# Designing a minibinder for ribosomal protein bS6

The target is bS6, a protein of the small ribosomal subunit, here from Gammaproteobacteria.

Target sequence: MRHYEIVFLVHPDQSEQVPAMIERYRTAIESRDGTIHRLEDWGRRQLEYPINKVHKAHYVMMNIECDKEALEEITTAFRFNDAVIRNLVITRKAAITEASPLARPAKEERPAAPAPAPVADAPAAKETAATEG

The binder is a 65-residue helical miniprotein that starts as: MAEKFKKLKEELKKNPEDFEKYLQIFADYREELLKDPGASPEEYEEMFKTLDFFLAMPDYLKAQQ

The site is a sheet and its neighboring loops. The target's strands offer hydrophobic V7, L9, L88 and I90, aromatic W42 and Y59, and charged E5, R38 and R86, while its loops add Y49, R92, I96 and L102. The binder covers this surface with its second and third helices. Every structure here is a computed model, and every outcome is a prediction drawn from those models, not a measurement.

## 1. L55M

Does L55M raise, lower or preserve binding? It is predicted to preserve it.

In the binder's third helix, L55 rests against target L9, R86, N87 and L88. Methionine keeps a backbone hydrogen bond to target R86 and trades N87 for V7, which binder L51 stops touching. This looks like an even exchange, and the starting sequence remains the working design.

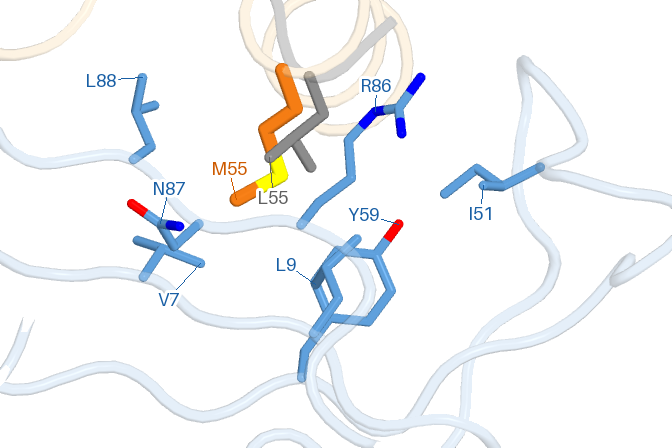
L55M, with the old side chain gray, the new one orange, and target residues including V7, L9, R86 and L88 blue. Only one of the repeated predictions is pictured each time, with dashes for its possible hydrogen bonds; the text counts only contacts that most of the models share.

## 2. R30M

True or false: R30M boosts affinity for the target? True, predicted affinity goes up.

In the second helix, R30 forms a salt bridge with target E5 but also sits near the positive target R38. Methionine only grazes target E5 and W42, so relief from repulsion may be worth more than the lost bridge. R30M joins the working design.

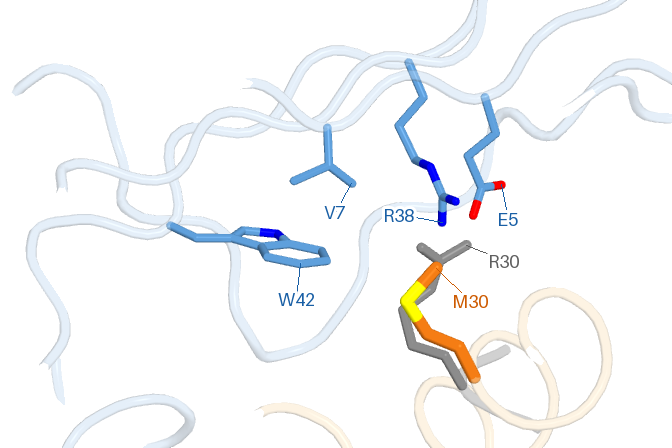
R30M beside target E5, V7, R38 and W42.

## 3. M1Q

Is binding worse or better with M1Q? Better, in the model.

Neither methionine nor glutamine makes a lasting target contact from the binder's N-terminus, so the contacts do not explain the gain. M1Q is carried forward.

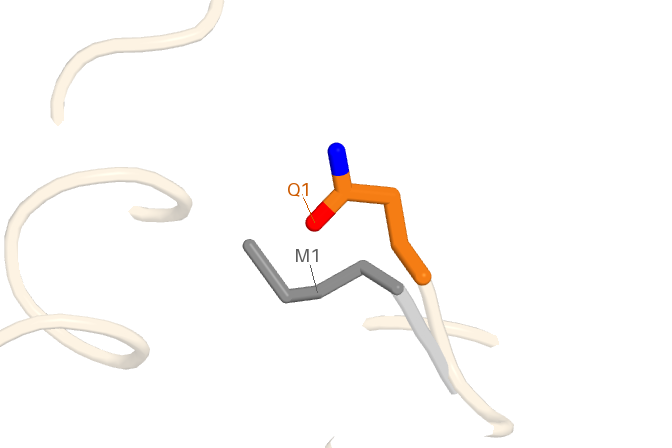
M1Q, with no target residue near enough to draw.

## 4. L55M

What is the verdict on L55M with R30M and M1Q now in place? It is predicted to be detrimental.

Methionine again exchanges target N87 for V7, and this time binder E31 loses its packing against target E5. The local change hardly explains the different result, but it seems a mutation's effect can depend on the surrounding sequence. Leucine stays.

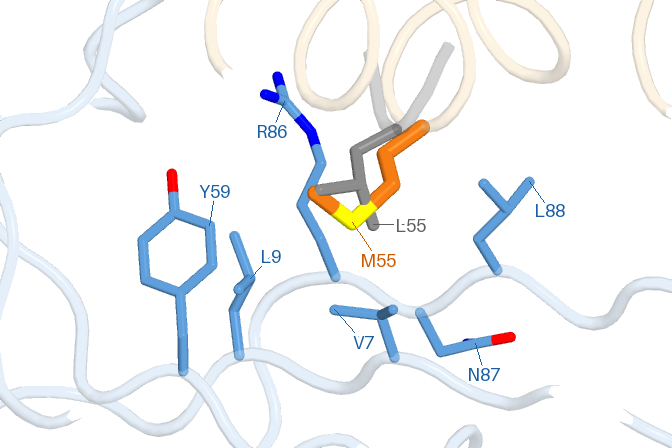
L55M among target V7, L9, R86, N87 and L88.

## 5. K9R and P58K

How do K9R and P58K together alter the interaction? The modelled interaction is greatly enhanced.

In the first helix, K9 brushes target Y49, and arginine gives up that touch. In the third helix, P58 has no stable contact, whereas lysine hydrogen-bonds to target N87, including its backbone. Replacing proline also restores a backbone NH, which may steady the helix. P58K is the likelier contributor, but neither mutation is tested alone. Both enter the working design.

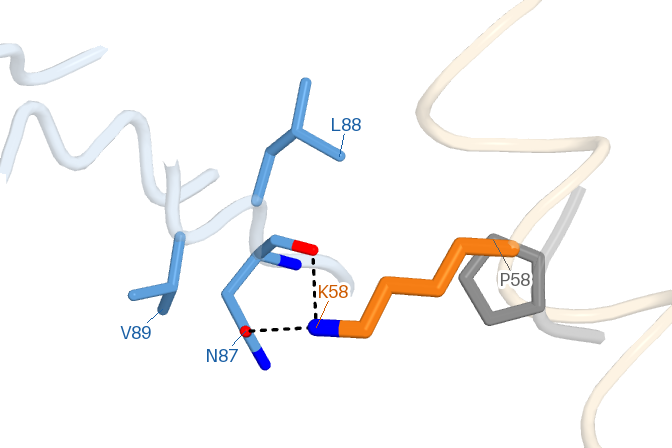
P58K beside target N87, L88 and V89.

## 6. L51T

Does L51T raise, lower or preserve binding? It lowers predicted binding.

From the third helix, L51 presses against target V7 and Y59. The shorter, more polar threonine only skims these and target L88. Binder M30 gains contact with target E5, and binder M47 with target W42, but apparently neither makes up for the poorer hydrophobic fit. Leucine is retained.

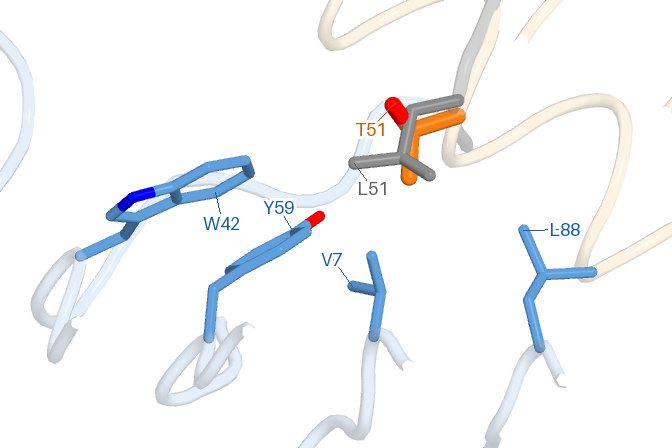
L51T with target V7, W42, Y59 and L88.

## 7. Y44I

True or false: Y44I strengthens binding? False; computed affinity goes down.

Y44, also in the third helix, lies against L102 in a target loop. Isoleucine scarcely reaches it, and binder F54 loses contact with target L88. Hydrophobicity alone seems a poor substitute for the ring's reach and broad face, so tyrosine stays.

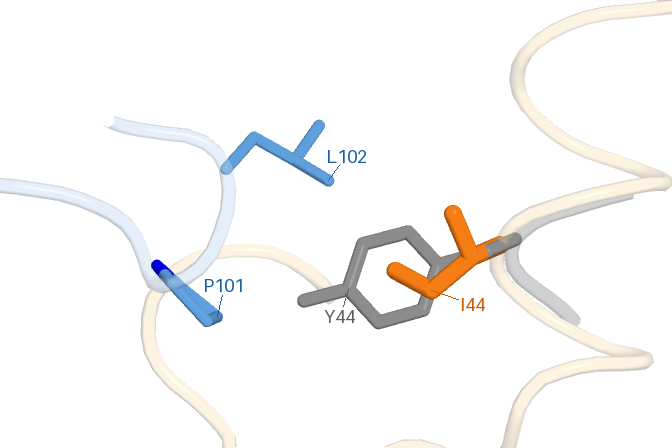
Y44I next to target P101 and L102.

## 8. A27G

Is binding worse or better with A27G? Neither; the prediction is about unchanged.

In the second helix, A27 nestles against target I90 and R92. Glycine gives up that packing but makes a backbone hydrogen bond to R92, which may offset the missing methyl group. The working design keeps alanine.

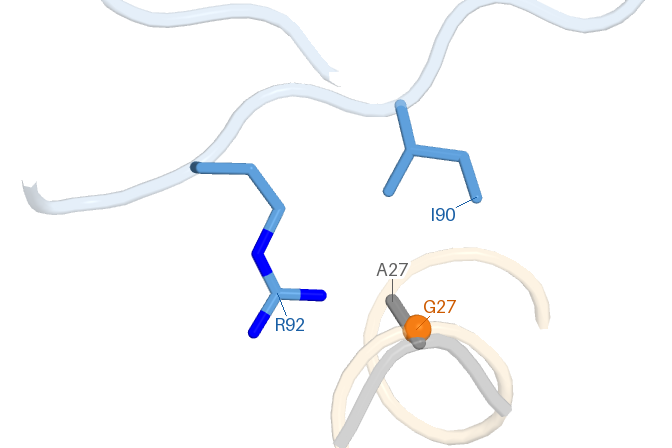
A27G beside target I90 and R92.

## 9. E31R

What is the verdict on E31R? Strongly detrimental, by prediction.

E31, in the second helix, forms a salt bridge with target R38 and lies against target I96 and E5, despite sharing the charge of E5. Arginine loses these contacts and sits near the positive target R92, while binder F54 parts from target L88. Exchanging a salt bridge for repulsion plausibly explains much of the loss. The variant is set aside.

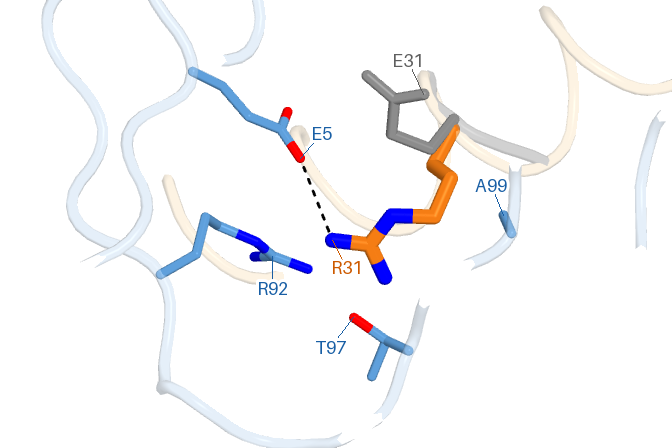
E31R, with the old binder overlaid on the new pose, near target E5, R92, T97 and A99.

## 10. E31A and A56S

How do E31A and A56S change the interaction? The computed interaction is diminished.

Alanine at 31 cannot pair with target R38 and makes only glancing contact with target R92 and I96. In the third helix, serine at 56 leans on target Y49 as alanine does. The lost polar contact is the more visible cause, though the two effects cannot be separated. Neither mutation is kept.

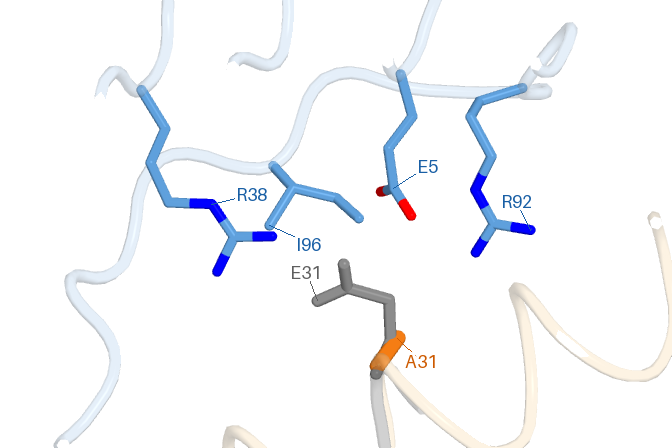
E31A among target E5, R38, R92 and I96.

## 11. F53V

Does F53V raise, lower or preserve binding? It is expected to lower it.

Both side chains reach target Y49 from the third helix, so no lost partner explains the result. Valine offers less surface than an aromatic ring and is less comfortable in a helix, and either could matter. Phenylalanine remains.

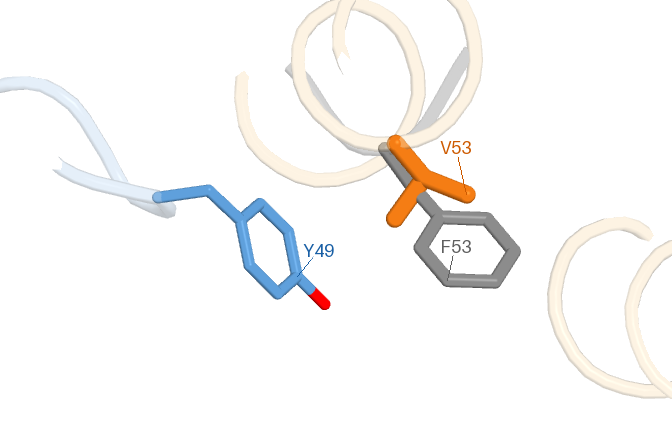
F53V against target Y49.

## 12. Y44R

True or false: Y44R improves affinity? False; modelled affinity falls.

Tyrosine's packing against target L102 gives way to faint contact with P101 and L102, and binder F48 loses target Y59. Arginine has length, but its flexible, charged side chain probably suits this nonpolar patch less well than a ring. The working design is unchanged.

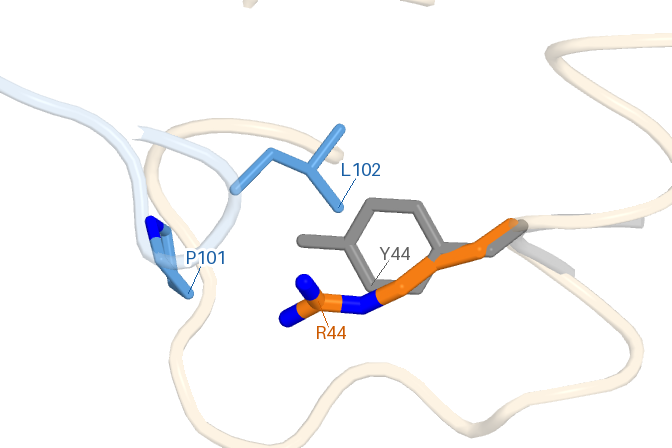
Y44R beside target P101 and L102.

## 13. E31W and K62A

Is binding worse or better with E31W and K62A? It is predicted to be far worse.

Tryptophan hydrogen-bonds to target E5 and lies against target R38 and I96, and binder M30 gains contact with target M61. However, the polar pairing with R38 is gone. Position 62, in the third helix, has no persistent contact either way. Suspicion falls on the bulky ring, though K62A cannot be cleared. Both are dropped.

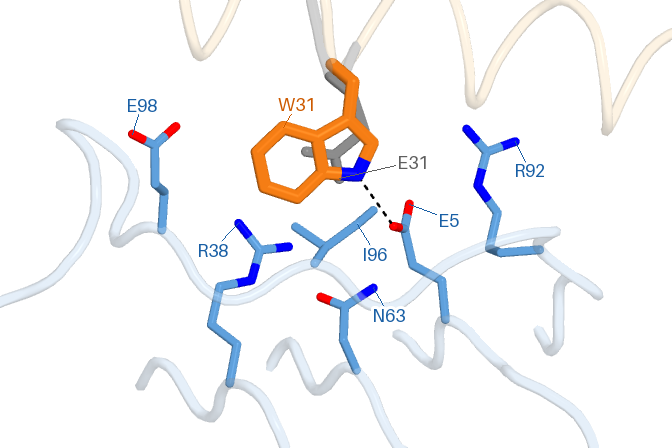
E31W among target residues including E5, R38, R92 and I96.

## 14. M30F and A56V

What is the verdict on M30F with A56V? Detrimental, according to the model.

Phenylalanine settles against target E5 and W42, which methionine only brushes. Valine keeps target Y49 and adds R86. The extra contact does not explain the decline; crowding at either position, or valine's weaker preference for helices, might. M30 and A56 stay in the working design.

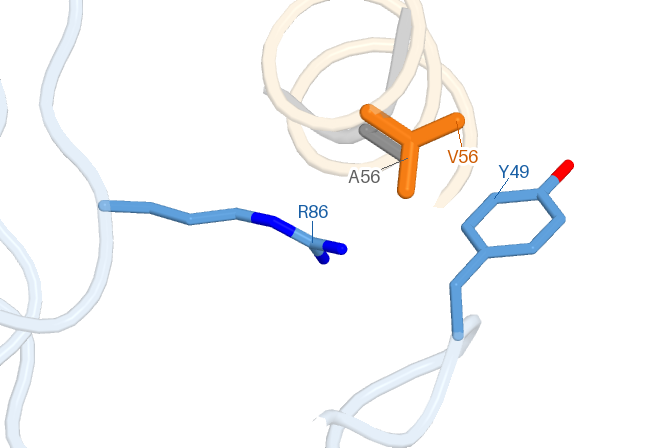
A56V with target Y49 and R86.

## 15. E31N

How does E31N alter the interaction? It leaves the predicted interaction about the same.

Asparagine replaces the salt bridge with hydrogen bonds to target R38 and E5, keeps contact with I96, and removes the like-charge pairing with E5. This suggests that position 31 needs to be a polar partner for R38, with or without a charge. With no clear gain, glutamate is retained.

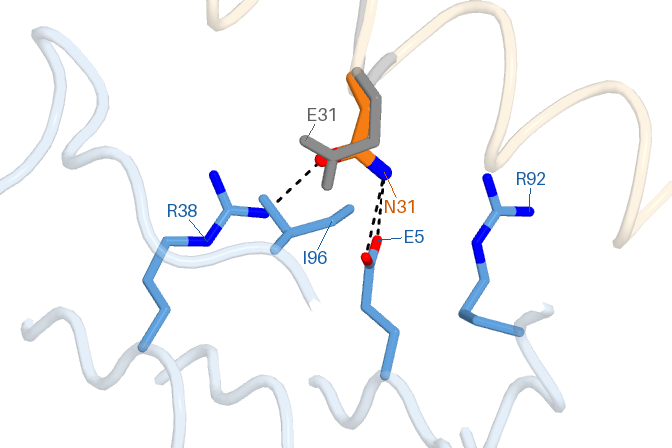
E31N among target E5, R38, R92 and I96.

## 16. A27Q

Does A27Q raise, lower or preserve binding? It lowers it in the model.

Glutamine keeps alanine's contacts with target I90 and R92, reaches E5, and hydrogen-bonds to E5 and R92. Elsewhere, binder F54 loses target L88. Since glycine is tolerated here, the helix may lie too close to the target to take a long side chain without disturbing other packing. Alanine stays.

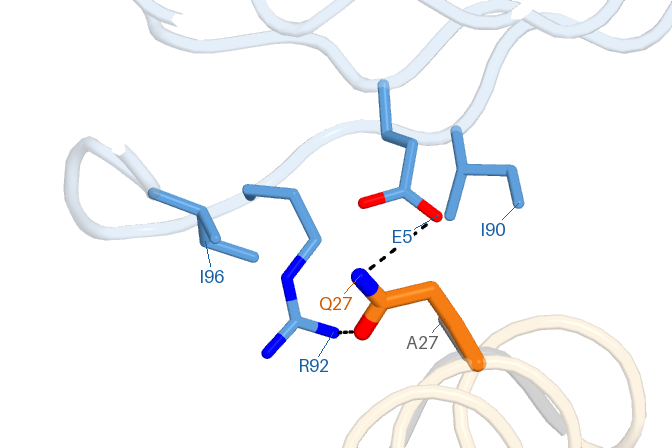
A27Q beside target E5, I90, R92 and I96.

## 17. Y44K and L51E

True or false: Y44K with L51E boosts affinity? False; predicted affinity drops sharply.

Unlike tyrosine, lysine merely grazes the target loop at P101 and L102. Glutamate keeps leucine's contact with target V7 but loses Y59, and the binder shifts on the target. Both mutations bring charge to largely nonpolar surfaces, a likely cost, though their shares are unknown. Neither is carried forward.

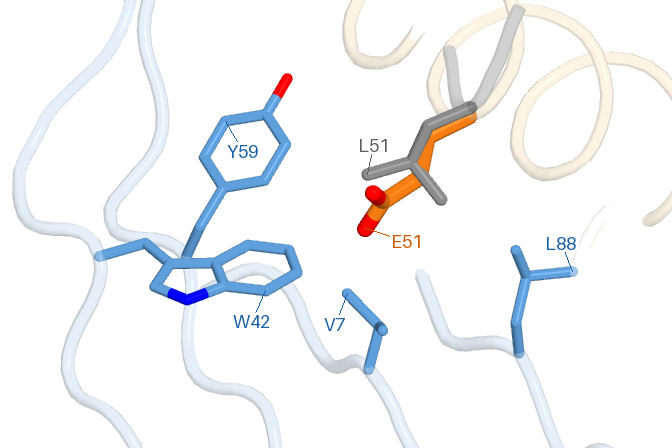
L51E with target V7, W42, Y59 and L88.

## What the target wants

The best design is variant 5, which carries M1Q, K9R, R30M and P58K. It is predicted to bind far better than the start, and its interface is modelled with confidence.

Final sequence: QAEKFKKLREELKKNPEDFEKYLQIFADYMEELLKDPGASPEEYEEMFKTLDFFLAMKDYLKAQQ

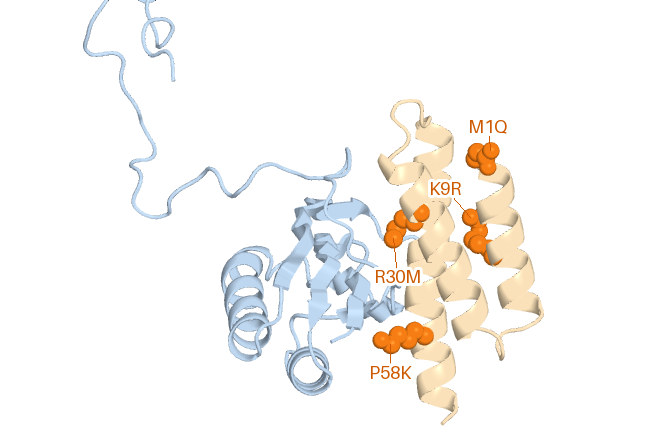
The final complex, with the target pale blue, the binder pale orange and side chains that differ from the start as orange spheres.

Along the binder's third helix, the predictions favor aromatic rings at 44 and 53, facing target L102 and Y49, and leucines at 51 and 55 over the hydrophobic sheet. They also favor lysine at 58, bonded to target N87, though that evidence comes paired with K9R. Along the second helix, they favor a small residue at 27, methionine over arginine at 30, and glutamate or asparagine at 31 to engage target R38. Glutamine at position 1 is favored for no visible reason.

Other positions support the modelled interface but go untested. Binder L23, L34, F48 and F54 supply hydrophobic packing, D28 and D59 form salt bridges with target R92 and R86, and binder D52 hydrogen-bonds to target Y59 and the backbone of target E48.

The predictions argue against positive charge at 31, a long side chain at 27, and smaller or charged replacements at 44 and 51. Less certainly, because the mutations come in pairs, they also disfavor large rings at 30 and 31 and added bulk at 56.